The target is a TlpA disulfide reductase family protein from Achromobacter, and the binder is a nanobody; residues are numbered sequentially along each chain as shown.

Target: NPPPPPLVLPDLSGREQKLAAWRGNVVIVSFWATWCDPCRDEIPLMSAMAKRHREEGLRLVAVNVGEALGKITTFLAKWPVAGTVLHDRNSTVSKKWDAVGLPANYLVDRGGSIRHWHLGALDWKAANVTSVVTRMLRA

Starting nanobody: QVQLVESGGGLVQAGGSLRLSCAASGINFDDLSMAWYRQDPGKQRALVARISLTGWARYDDSVKGRFTISRDNAKNTVHLQMNSLKPEDTAVYYCNAVTFLRGNQYWGQGTQVTVSS

Everything said here about structure and binding comes from computed structure predictions, not from laboratory measurement.

Following G to N at position 103, in CDR3, predicted binding to the target is enhanced. The contacts do not explain the gain. G103 only grazes the target's G101, N103 has no lasting contact of its own, and the neighboring binder residue L101 loses its packing against the target's V65. The mutation is carried forward all the same.

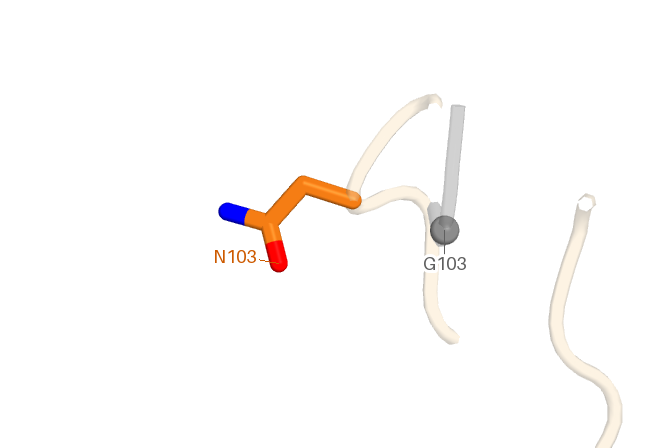
Close-up of G to N at position 103, with the old binder laid onto the new pose, the old side chain in gray and the new one in orange; target residues would be blue, but none is close enough to be drawn. In every panel, a dashed line is a polar contact in that particular model; the description keeps to bonds found in a majority of the models.

Swapping in W to M at position 56 (CDR2) and F to T at position 100 (CDR3) is predicted to leave the nanobody a far weaker binder of the target. In the best design so far, W56 packs against the target's P2, P4, P5, W97, Y106 and I114, while F100 covers V65, S91, S94, K95, A99 and V100. The mutant has no reliable predicted placement. Both mutations remove an aromatic ring from a largely nonpolar contact, which probably hurts, but the pair cannot be separated here. Neither is kept.

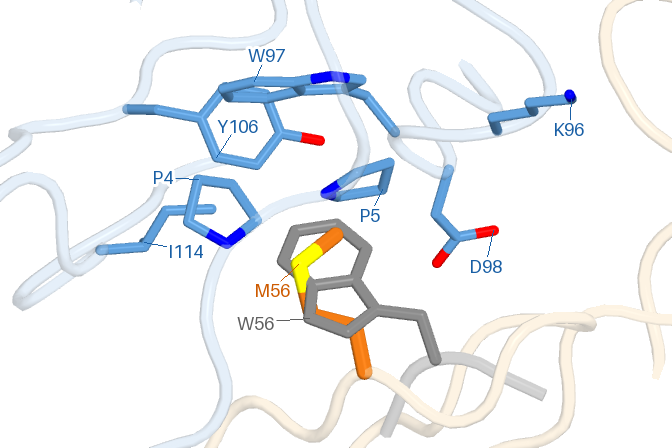
Close-up of W to M at position 56, with target residues P4, P5, K96, W97, D98, Y106 and I114.

I'd call R to E at position 58 with Y to F at position 59, both in CDR2, a clear loser for binding the target, as far as the prediction goes. R58 forms a salt bridge with the target's D98 and also packs on W117; Y59 makes only slight contact with W117. With E58 and F59, the model finds no dependable bound arrangement. A likely reason is charge: glutamate would face the acidic D98 with a like charge. The best design so far stays unchanged.

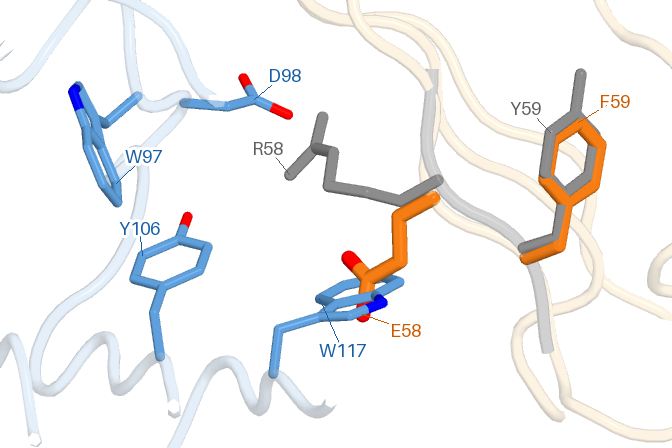
Close-up of R to E at position 58 and Y to F at position 59, with the variant laid onto the earlier design's pose and target residues W97, D98, Y106 and W117.

Evaluated: S to K at position 33 (CDR1) with I to F at position 51 (CDR2). This mutant is predicted to bind far more weakly than the best design so far. S33 hydrogen-bonds to the target's D98, and I51 lightly touches the same residue. No trustworthy pose emerges for K33 and F51. Lysine could in principle attract D98, so charge alone does not account for the result; the greater bulk of both new side chains may be the problem. The mutant is dropped.

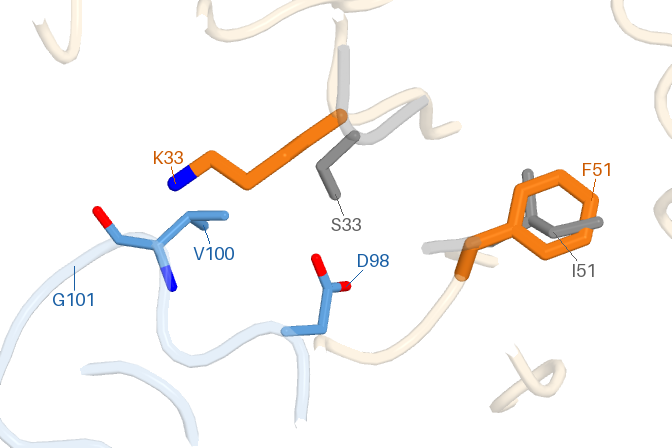
Close-up of S to K at position 33 and I to F at position 51, with the variant laid onto the earlier design's pose and target residues D98, V100 and G101.

In the variant with S to T at position 52 (CDR2) and F to H at position 100 (CDR3), the binder's predicted hold on the target is much weaker. S52 packs on the target's D98, and F100 fills the patch formed by V65, S91, S94, K95, A99 and V100. The predicted placement of the mutant is too uncertain to show what replaces these contacts. Histidine is aromatic but more polar than phenylalanine, which may suit this patch less well, though T52 could also contribute. The earlier design is retained.

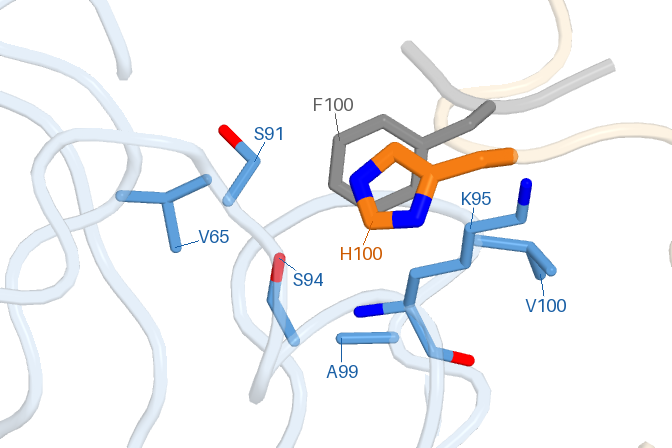
Close-up of F to H at position 100, with target residues V65, S91, S94, K95, A99 and V100.

Following S to R at position 52, predicted binding to the target is greatly reduced. This mutation stands alone, so the loss belongs to it. The small S52 packs against the target's D98; with R52 the complex is no longer predicted with any certainty. Arginine's positive charge should be compatible with D98, so its size is the more plausible obstacle. Serine remains at this position.

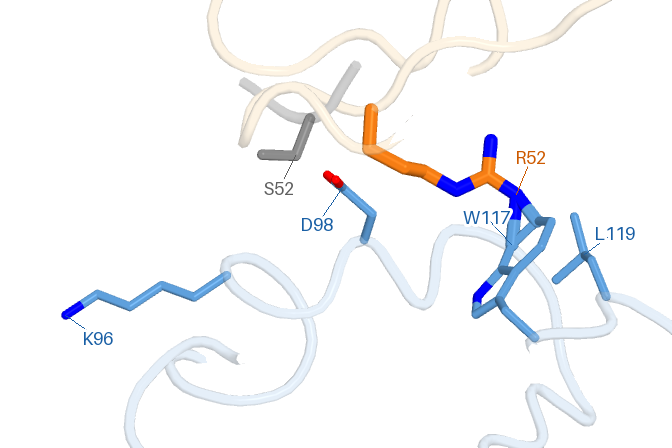
Close-up of S to R at position 52, with target residues K96, D98, W117 and L119.

Swapping in S to Y at position 33 is predicted to leave the nanobody a far weaker binder of the target. S33, in CDR1, supplies a hydrogen bond to the target's D98. Tyrosine also carries a hydroxyl group, yet the mutant gives no well-defined bound pose. The added bulk is probably what this position cannot take. S33 is kept.

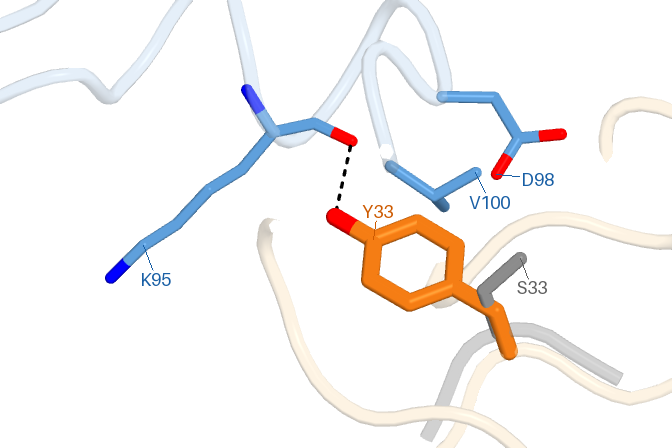
Close-up of S to Y at position 33, with target residues K95, D98 and V100.

I'd call F to S at position 100 a heavy loser for binding the target, by the model's reckoning. F100 packs on the target's V65, S91, S94, K95, A99 and V100, whereas S100 does little more than brush V100. The adjacent L101 also loses its packing on the target's W35 and its backbone-to-backbone hydrogen bond with V100. The small, polar serine likely cannot replace the nonpolar surface of the ring. The best design so far still carries F100.

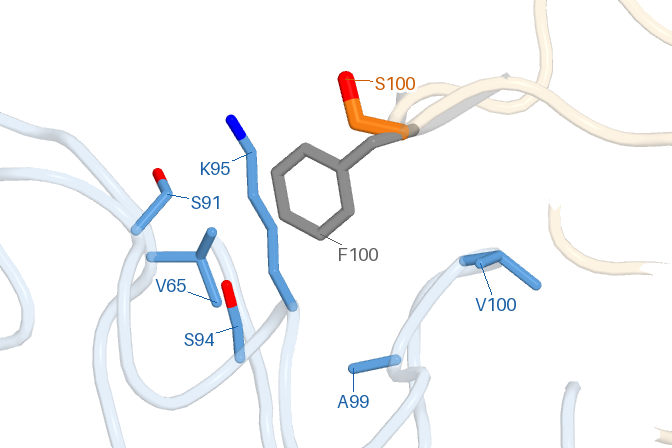
Close-up of F to S at position 100, with target residues V65, S91, S94, K95, A99 and V100.

Evaluated: Y to W at position 59 with F to M at position 100. This mutant is predicted to bind far more weakly than the best design so far. W59 makes the same slight contact with the target's W117 as Y59 did. M100 keeps S94, K95, A99 and V100 but gives up V65 and S91. Methionine is nonpolar but lacks a ring, and the reduced coverage may matter, although the paired mutation prevents a firm assignment. Neither change is adopted.

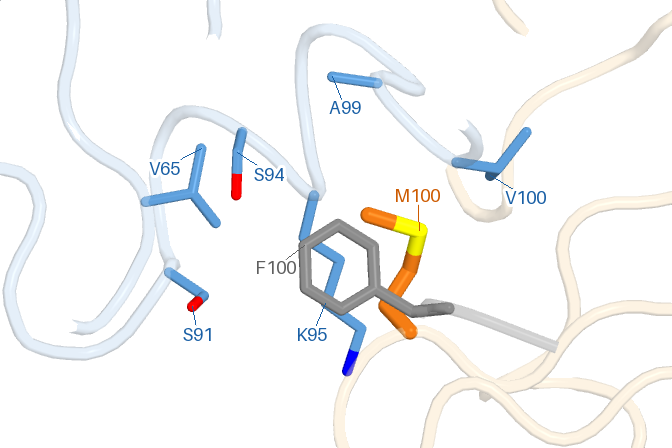
Close-up of F to M at position 100, with target residues V65, S91, S94, K95, A99 and V100.

In the variant with I to L at position 51 and L to Y at position 101, the binder's predicted hold on the target is much weaker. I51 only skims the target's D98. L101, in CDR3, does more: it packs on W35 and L102, and its backbone hydrogen-bonds with the backbone of V100. The mutant's pose is unresolved. Tyrosine is larger and more polar than leucine, a plausible source of trouble, but the two mutations are not isolated. Both are set aside.

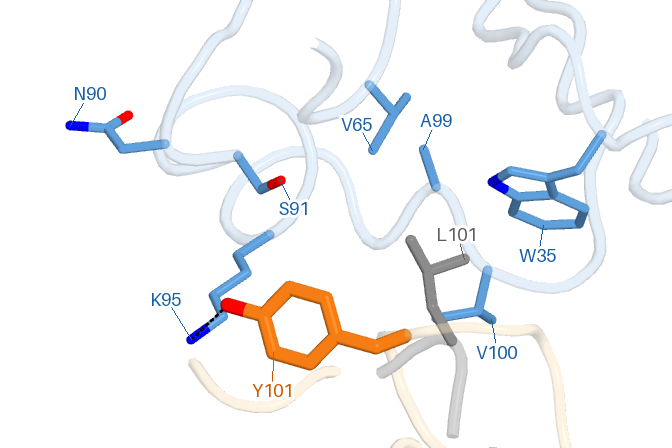
Close-up of L to Y at position 101, with target residues W35, V65, N90, S91, K95, A99 and V100.

Following L to F at position 101, predicted binding to the target is greatly reduced. F101 still packs on the target's L102 and adds V65 and S91, but contact with W35 and the backbone hydrogen bond with V100 disappear. The larger ring probably shifts this part of the loop, and the new packing does not appear to compensate. L101 stays.

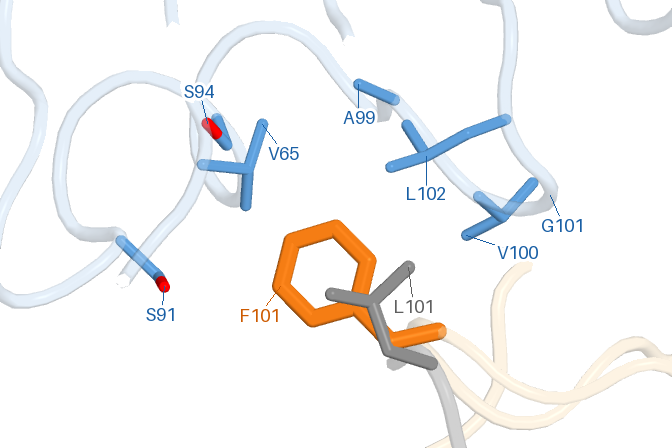
Close-up of L to F at position 101, with target residues V65, S91, S94, A99, V100, G101 and L102.

Swapping in L to Y at position 53 (CDR2) and R to K at position 102 (CDR3) is predicted to leave the nanobody a stronger binder of the target. L53 barely reaches the target's K95, while Y53 packs on it. R102 has no lasting contact; K102 packs on G101, and its backbone hydrogen-bonds with that of V100. Elsewhere, the binder's D31 gains a salt bridge with K95, and L101 exchanges W35 for V65. The added contacts plausibly help, but credit cannot be divided between the mutations. Both are carried forward.

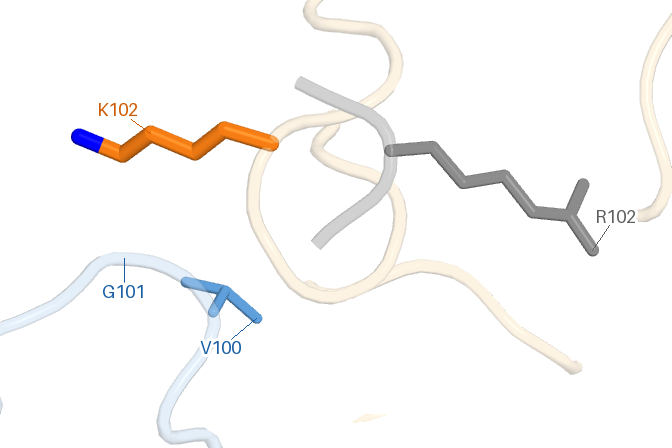
Close-up of R to K at position 102, with the old binder laid onto the new pose and target residues V100 and G101.

I'd call A to G at position 57 (CDR2) with T to I at position 99 (CDR3) a winner for binding the target, on the model's evidence. The contacts give no reason for it. Position 57 touches nothing on the target before or after, and I99 loses even the faint contact T99 had with V100. F100 and L101 both lose V65, and K102 loses its backbone hydrogen bond with V100. The pair nevertheless joins the best design so far.

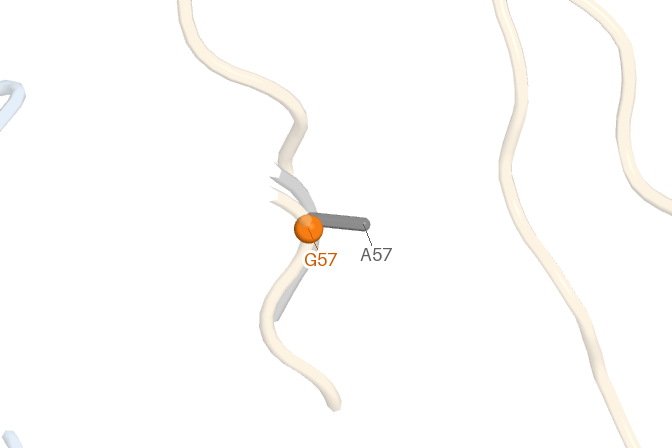
Close-up of A to G at position 57; no target residue is close enough to be drawn.

Evaluated: Y to R at position 53. This mutant is predicted to bind more weakly than the best design so far. Y53 packs on the target's K95 and K96; R53 holds neither, and the salt bridge between the binder's D31 and K95 is also lost. L101 gains packing on W35 and G101, without restoring the predicted strength. Placing a positive charge beside two lysines is probably unfavorable. Y53 is retained.

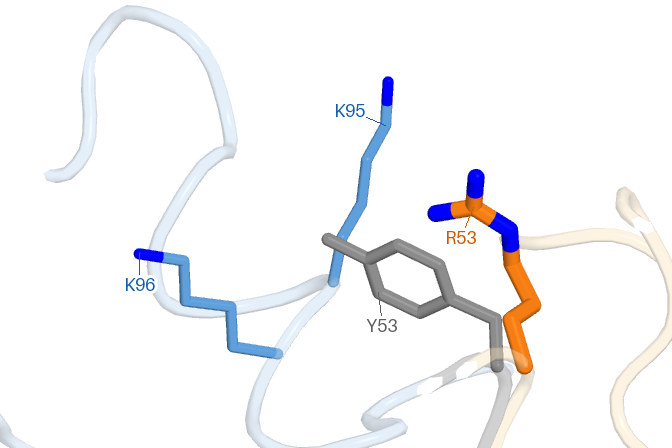
Close-up of Y to R at position 53, with target residues K95 and K96.

In the variant with L to F at position 101, now tested in the updated background, the binder's predicted hold on the target is weaker. As before, F101 packs on the target's V65, S91 and L102 but lacks the backbone hydrogen bond with V100 that L101 makes. Losing that bond may outweigh the extra packing. Leucine stays in place.

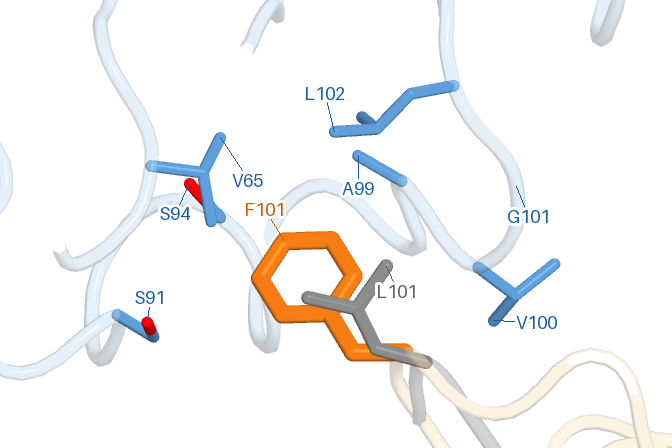
Close-up of L to F at position 101 in the later background, with target residues V65, S91, S94, A99, V100, G101 and L102.

The overall best design therefore carries Y53, G57, I99, K102 and N103, and it is predicted to bind far more strongly than the starting nanobody.

Final nanobody: QVQLVESGGGLVQAGGSLRLSCAASGINFDDLSMAWYRQDPGKQRALVARISYTGWGRYDDSVKGRFTISRDNAKNTVHLQMNSLKPEDTAVYYCNAVIFLKNNQYWGQGTQVTVSS

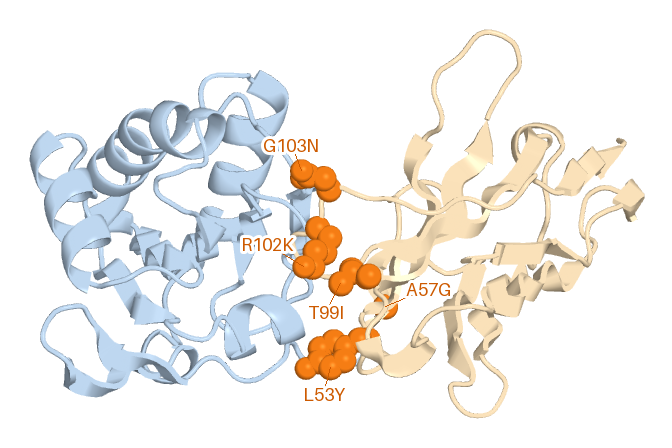
The whole final complex, with the target in pale blue, the binder in pale orange and the side chains that differ from the start shown as orange spheres.

The predictions favor a binder that matches three neighboring features of this target. Around D98, they favor small serines at positions 33 and 52: tyrosine at 33 and arginine at 52 each fail alone. R58 complements D98 by charge and packs on W117, so an acidic residue there is best avoided, although glutamate was tried only alongside a second mutation.

Against S91, S94, K95, A99 and V100, the predictions favor phenylalanine at position 100. Serine fails there alone; threonine, histidine and methionine fail only in combinations. Next to it, leucine at 101 is preferred over phenylalanine in two backgrounds, while tyrosine is less certain because it was paired. W56 offers a broad aromatic surface to P4, P5, W97, Y106 and I114, but its replacement was never tested alone.

Near K95 and K96, an aromatic tyrosine at position 53 is favored over arginine, with D31 supplying a complementary negative charge; added positive charge at 53 is best avoided. The gains accompanying N103 and the G57 and I99 pair are worth keeping in this design, but their contacts reveal no general rule.